Substitutions in a minibinder against a YceI family protein

The target is a YceI family protein from Croceimicrobium, and the sequence may represent one domain of it.

Target sequence: MISKLAKVFGLGDKEQFRAVKVRNDACTYNFTAVNMRFNKVKGFFKEAKLEVDFNIHALDQSFLNLRWPVDGIRTGIPERDKQLIEAVHFFNGLEYPEIVFKSREISKESKNQLIVTGDLFIKEHRKTVALYVGYSQDKYGYQLFVDYSLDRFEFGIGESGSFAIGRQIELEFDICLQFESA

Starting binder sequence: SLDELRDQAEFLLKGLRELVDLIERARESGTRRDIQMAESQALEIRQFAKQYGKNYREVMREARRQQ

All structures and outcomes below are computed predictions, and none has been checked by experiment.

Trial 1. Against the starting design, the variant with G15->Y, E18->T and S40->N loses heavily on predicted affinity. In the starting binder, G15 of helix 1 grazes target F163, E18 hydrogen-bonds to target S162, and S40 of helix 2 hydrogen-bonds to target H89 and rests on F90. The variant cannot be placed reliably on the target. Tyrosine may crowd position 15 and threonine may be too short to reach S162, but the three effects cannot be separated.

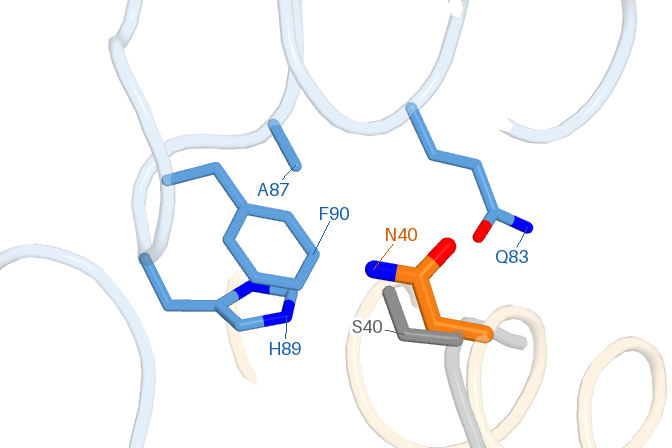
S40->N near target Q83, A87, H89 and F90, with the variant laid onto the earlier design's pose (old side chain gray, new one orange, target residues blue). These views use one predicted model apiece and draw its polar contacts as dashes; the text goes by what most predictions agree on, which may be fewer bonds.

Trial 2. For the D7->L variant, we would expect binding on par with that of the starting design, which is retained. Aspartate and leucine both lie against target F38 from helix 1, and making this contact nonpolar brings no evident benefit.

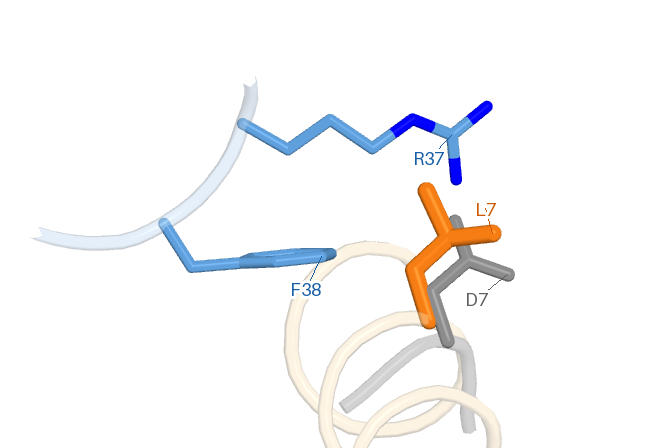
D7->L beside target R37 and F38.

Trial 3. The combination of M37->V, S40->W and Q47->E, all in helix 2, has essentially no predicted effect on binding and is not kept. Binder position 37 still touches target H89 and E159, and position 47 still touches target I77. W40 gives up serine's hydrogen bond to H89, spreads over target R80, Q83, L84, F90 and I165, and hydrogen-bonds to Q83 through its backbone, while binder E39 loses its own backbone bond to Q83. A large ring evidently fits here, although gains and losses across the set may cancel.

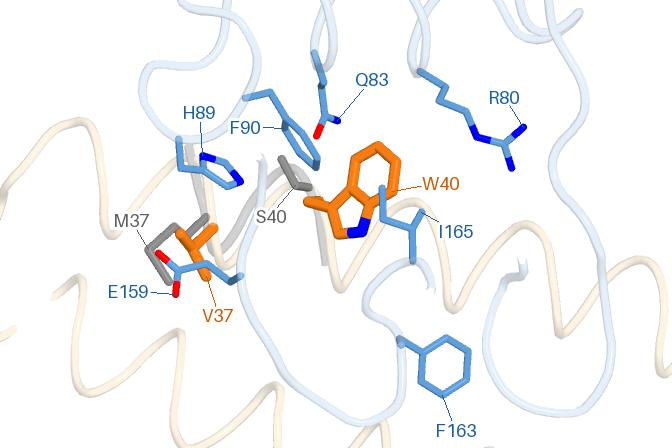
S40->W and M37->V with target R80, Q83, H89, F90, E159, F163 and I165.

Trial 4. Here F11->Y, G15->K and S40->Q together lower predicted binding sharply. Binder F11 originally lies against target F38, S162 and F163, with G15 a helical turn away and S40 bonded to target H89. The model finds no dependable bound arrangement for the variant. As in trial 1, both G15 and S40 receive larger side chains, so either is a suspect, and the effect of Y11 is unresolved.

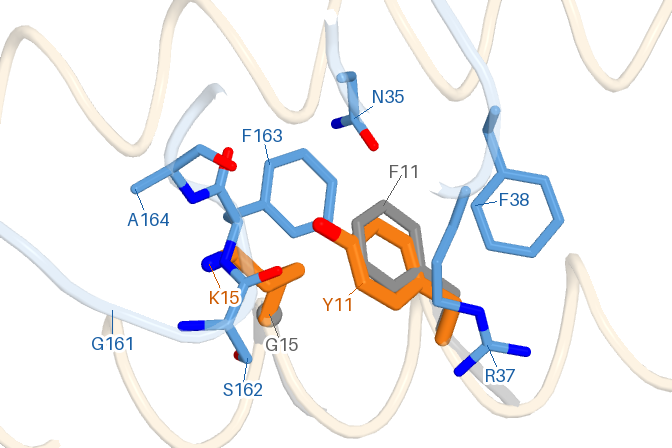
F11->Y and G15->K, laid onto the earlier design's pose, near target N35, R37, F38 and G161 to A164.

Trial 5. With L43->Y alone, modelled binding worsens greatly. Binder L43 sits on helix 2 against E79, R80 and Q83 of a target helix, and with tyrosine the position of the whole binder becomes uncertain. A plausible inference is that the long, rigid ring cannot fit where the two helices meet.

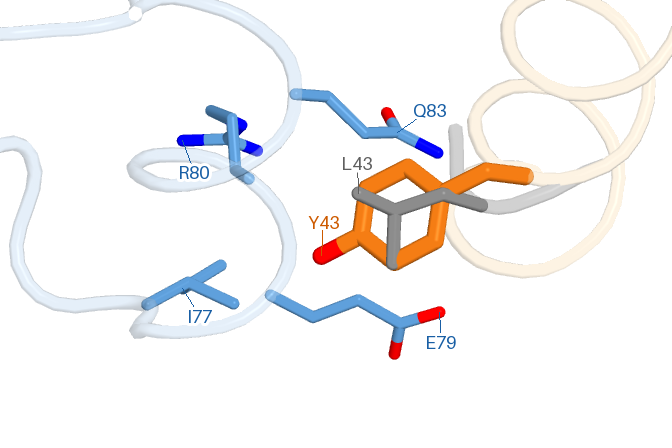
L43->Y with target I77, E79, R80 and Q83.

Trial 6. The expected effect of Q36->I, E39->R and Q41->H on affinity is strongly detrimental. In the starting helix 2, Q36 touches target A87 and hydrogen-bonds to the backbone of V88, E39 makes its backbone bond to target Q83, and Q41 rests on target F163. No trustworthy complex emerges for the variant. Isoleucine cannot form a side-chain hydrogen bond and arginine reverses a charge, but neither change is tested separately.

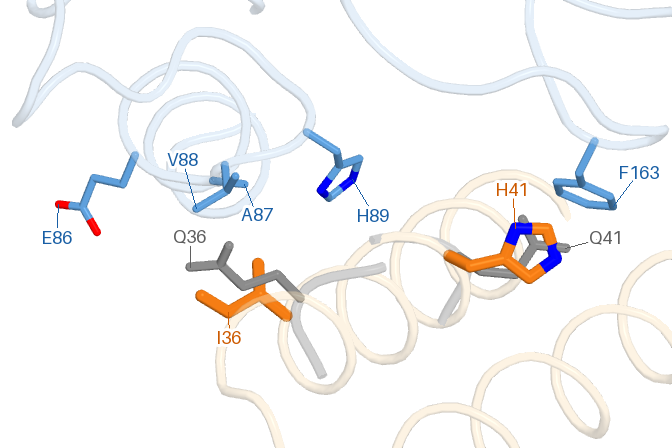
Q36->I and Q41->H, laid onto the earlier design's pose, near target E86, A87, V88, H89 and F163.

Trial 7. Against the best design so far, still the starting one, the variant with K14->Q, E39->I and E44->L loses by a wide margin on predicted affinity. Binder K14 originally touches target S162, E39 bonds to target Q83, and E44 forms a salt bridge with target R80 while lying against F163. The variant has no well-defined binding mode. Leucine cannot pair with R80, which may matter, although the other two substitutions could also contribute.

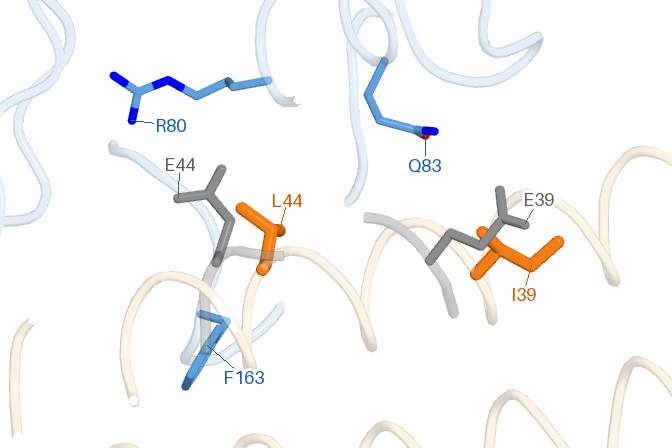
E44->L and E39->I with target R80, Q83 and F163.

Trial 8. For M37->V on its own, we would expect stronger binding than for the starting design, and this variant becomes the best design so far. Binder V37 touches target H89 and E159 just as methionine does, so the contacts do not explain the gain. A shorter, less flexible side chain may settle against the two loops at lower cost. The tie in trial 3 now suggests that S40->W and Q47->E together offset this benefit.

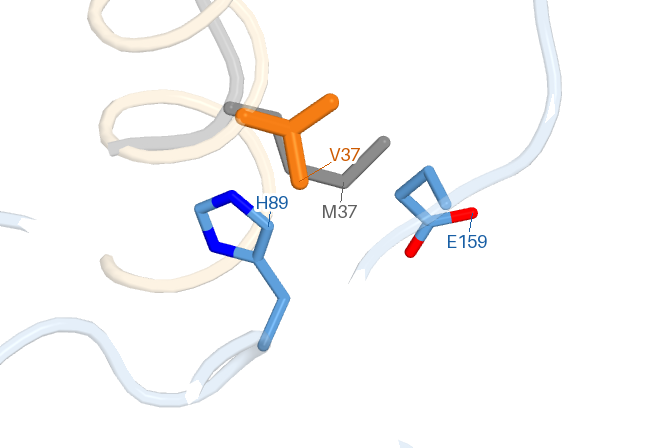
M37->V against target H89 and E159.

Trial 9. Added to the V37 design, Q36->E, S40->F and Q47->V have a favorable predicted effect on binding, and all three are carried forward. Binder E36 preserves the contact with target A87 and the bond to the V88 backbone, and V47 stays against target I77. F40 trades serine's bond to target H89 for packing on Q83, L84, F90 and I165, plus a backbone hydrogen bond to Q83. Elsewhere, binder R32 now touches target V88 and bonds to the E86 backbone, while binder E39 and L43 lose their interactions with Q83. Burying a phenyl ring in a largely hydrophobic patch is an attractive explanation, but no variant isolates it.

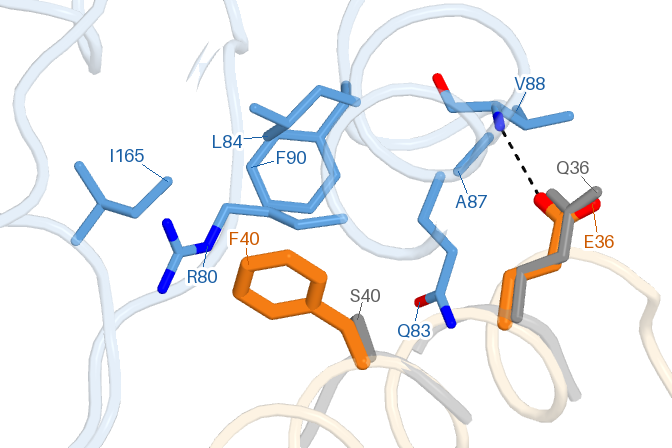
S40->F and Q36->E among target R80, Q83, L84, A87, V88, F90 and I165.

Trial 10. Here G15->I, E39->T and E44->V lower computed binding steeply relative to the trial 9 design. Binder I15 only brushes target F163, and T39, like the glutamate it replaces, only brushes target Q83. V44 touches target A164 but loses the R80 salt bridge and the F163 contact. Along helix 1, F11 and K14 leave target S162 and E18 loses its bond to that residue's backbone. New contacts from binder E18 to target F163 and binder R25 to target E159 do not compensate. The result echoes trial 7, where positions 39 and 44 also lose their acids.

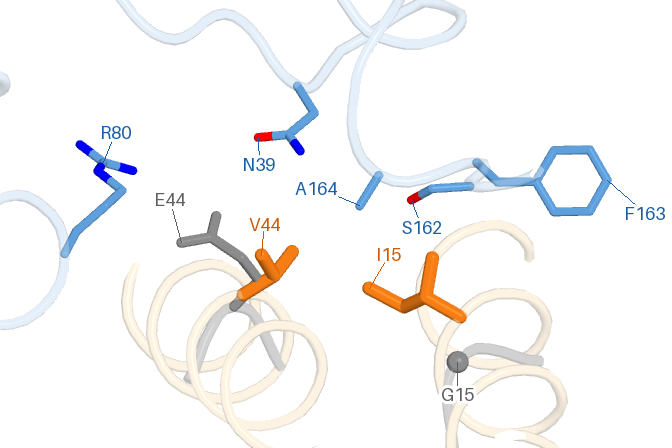
E44->V and G15->I with target N39, R80, S162, F163 and A164.

Trial 11. With L12->I, E18->L and R33->K, predicted binding worsens relative to the best design so far. Binder position 12 loses its faint contact with target F163. L18 cannot reproduce glutamate's hydrogen bonds to target S162 and merely skims G161, while K33 stays on target H89 but lacks arginine's salt bridge to E159. Binder R25 pairs with E159 instead and E44 reaches target A164, yet F11 and K14 leave S162, and R32 loses its bond to target E86. The net loss of polar contacts is a likely cause.

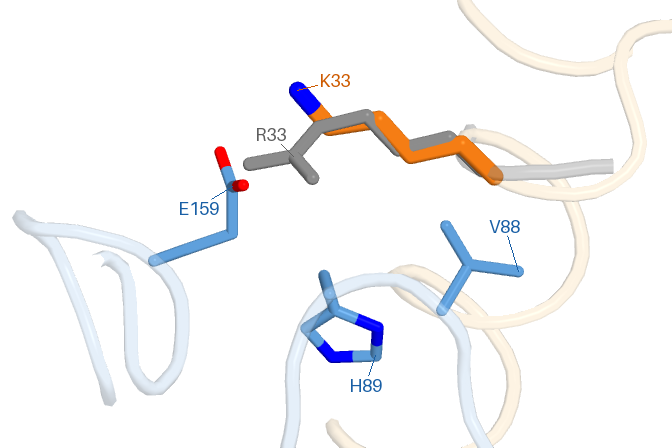
R33->K near target V88, H89 and E159.

Trial 12. No effect on affinity is expected from D7->L in the trial 9 design, and aspartate is again retained. Binder D7 only skims target R37 and F38, and leucine skims F38 alone. Together with trial 2, this suggests that the position is peripheral.

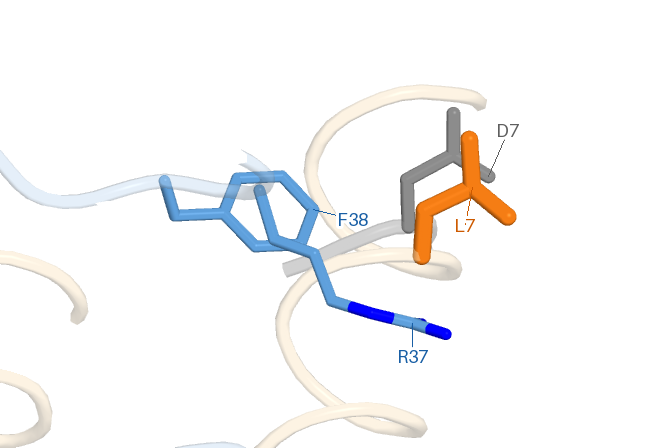
D7->L near target R37 and F38.

Trial 13. Against the best design so far, the variant with F11->Y, L43->T and Y56->F wins on predicted affinity and replaces it. Binder Y11 keeps its ring against target F38 and F163, adds packing on M36 and N39, and hydrogen-bonds to N35, N39 and the F163 backbone. T43 no longer packs against target R80 but hydrogen-bonds to E79 and Q83. Position 56 has no persistent target contact with either residue. Binder R25 gains a salt bridge to target E159, E39 regains its bond to Q83, and E44 reaches A164, while K14 loses its contact with target S162 and E18 its hydrogen bonds there. Both new hydroxyls find polar partners, which may explain the gain, though their shares are unknown. Tyrosine at position 11 is thus unlikely to account by itself for the loss in trial 4.

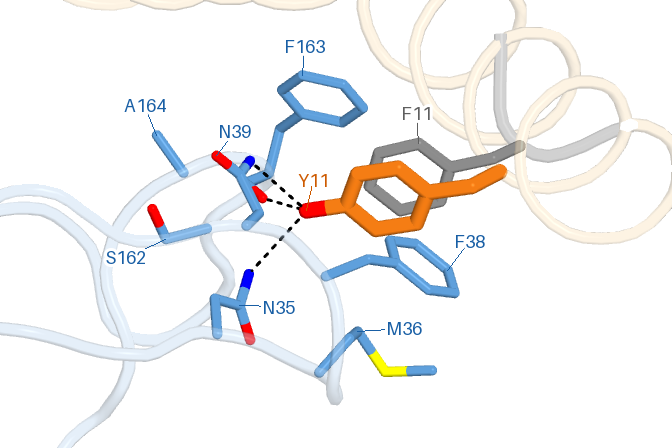
F11->Y among target N35, M36, F38, N39, S162, F163 and A164.

Trial 14. For the Q41->R variant, we would expect weaker binding than for the trial 13 design. Binder R41 rests on target F163 as glutamine does, and the visible changes occur in helix 1. Y11 loses its packing on target M36 and N39 and its bond to the F163 backbone, instead touching S162 and bonding to its backbone, while K14 also returns to S162. The longer, charged side chain may shift the F163 loop relative to the binder and unseat the tyrosine.

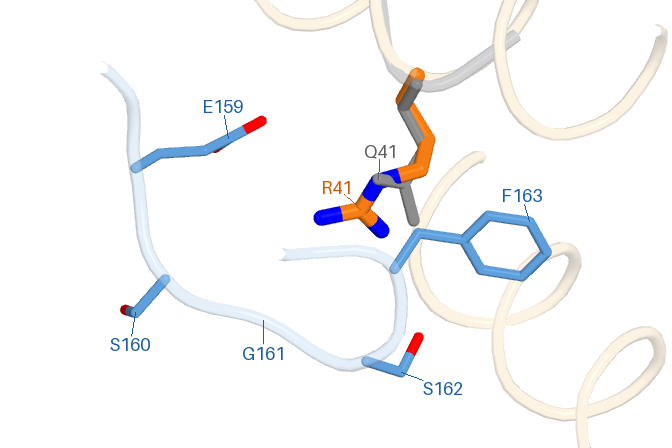
Q41->R beside the target segment from E159 to F163.

Trial 15. The predicted effect of E36->H, I45->V and F48->Q on binding is highly unfavorable compared with the best design so far. Binder H36 still touches target A87 but loses the bond to the V88 backbone, and V45 remains on target F163. Q48 keeps contact with target N39 and F163 and adds a hydrogen bond to N39, but gives up the packing on F38. Binder R33 reaches target V88, whereas R32 loses its bond to E86. One new hydrogen bond probably cannot repay the lost aromatic packing and backbone bonds.

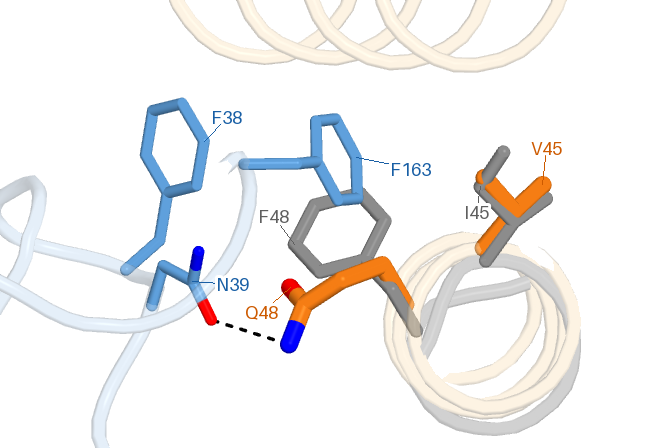
F48->Q and I45->V with target F38, N39 and F163.

The best design overall is that of trial 13, carrying F11->Y, Q36->E, M37->V, S40->F, L43->T, Q47->V and Y56->F. It is predicted to bind far better than the starting design, and its interface is modelled with confidence.

Final binder sequence: SLDELRDQAEYLLKGLRELVDLIERARESGTRRDIEVAEFQATEIRVFAKQYGKNFREVMREARRQQ

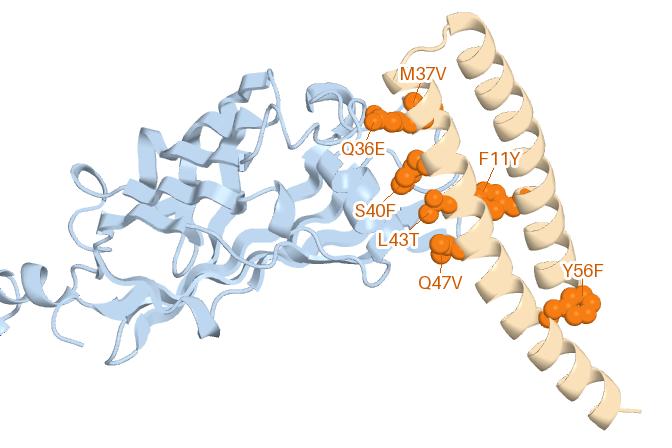
The final complex, with the target pale blue, the binder pale orange and side chains that differ from the start as orange spheres.

For this target, the predictions favor aromatic rings on the hydrophobic surfaces, with polar partners around them. Binder Y11 and F48 cover target F38 and F163, with Q41 and I45 also against F163, and the tyrosine reaches the nearby asparagines. Binder F40 covers target L84, F90 and I165. Compact side chains suit the flanking sites: V37 against target H89 and E159, T43 bonded to E79 and Q83, and V47 against I77. The favored polar contacts join binder E44 to target R80, R46 to E79, R25 and R33 to E159, and R32 and E36 to the backbone of E86 and V88.

The predictions argue most directly against tyrosine at binder position 43 and arginine at 41, while leucine at 7 offers nothing. They also caution against enlarging G15, replacing E18, E39 or E44, shortening R33, removing the hydrogen bond at 36 or losing the ring at 48, although each of these changes is seen only in combination with others.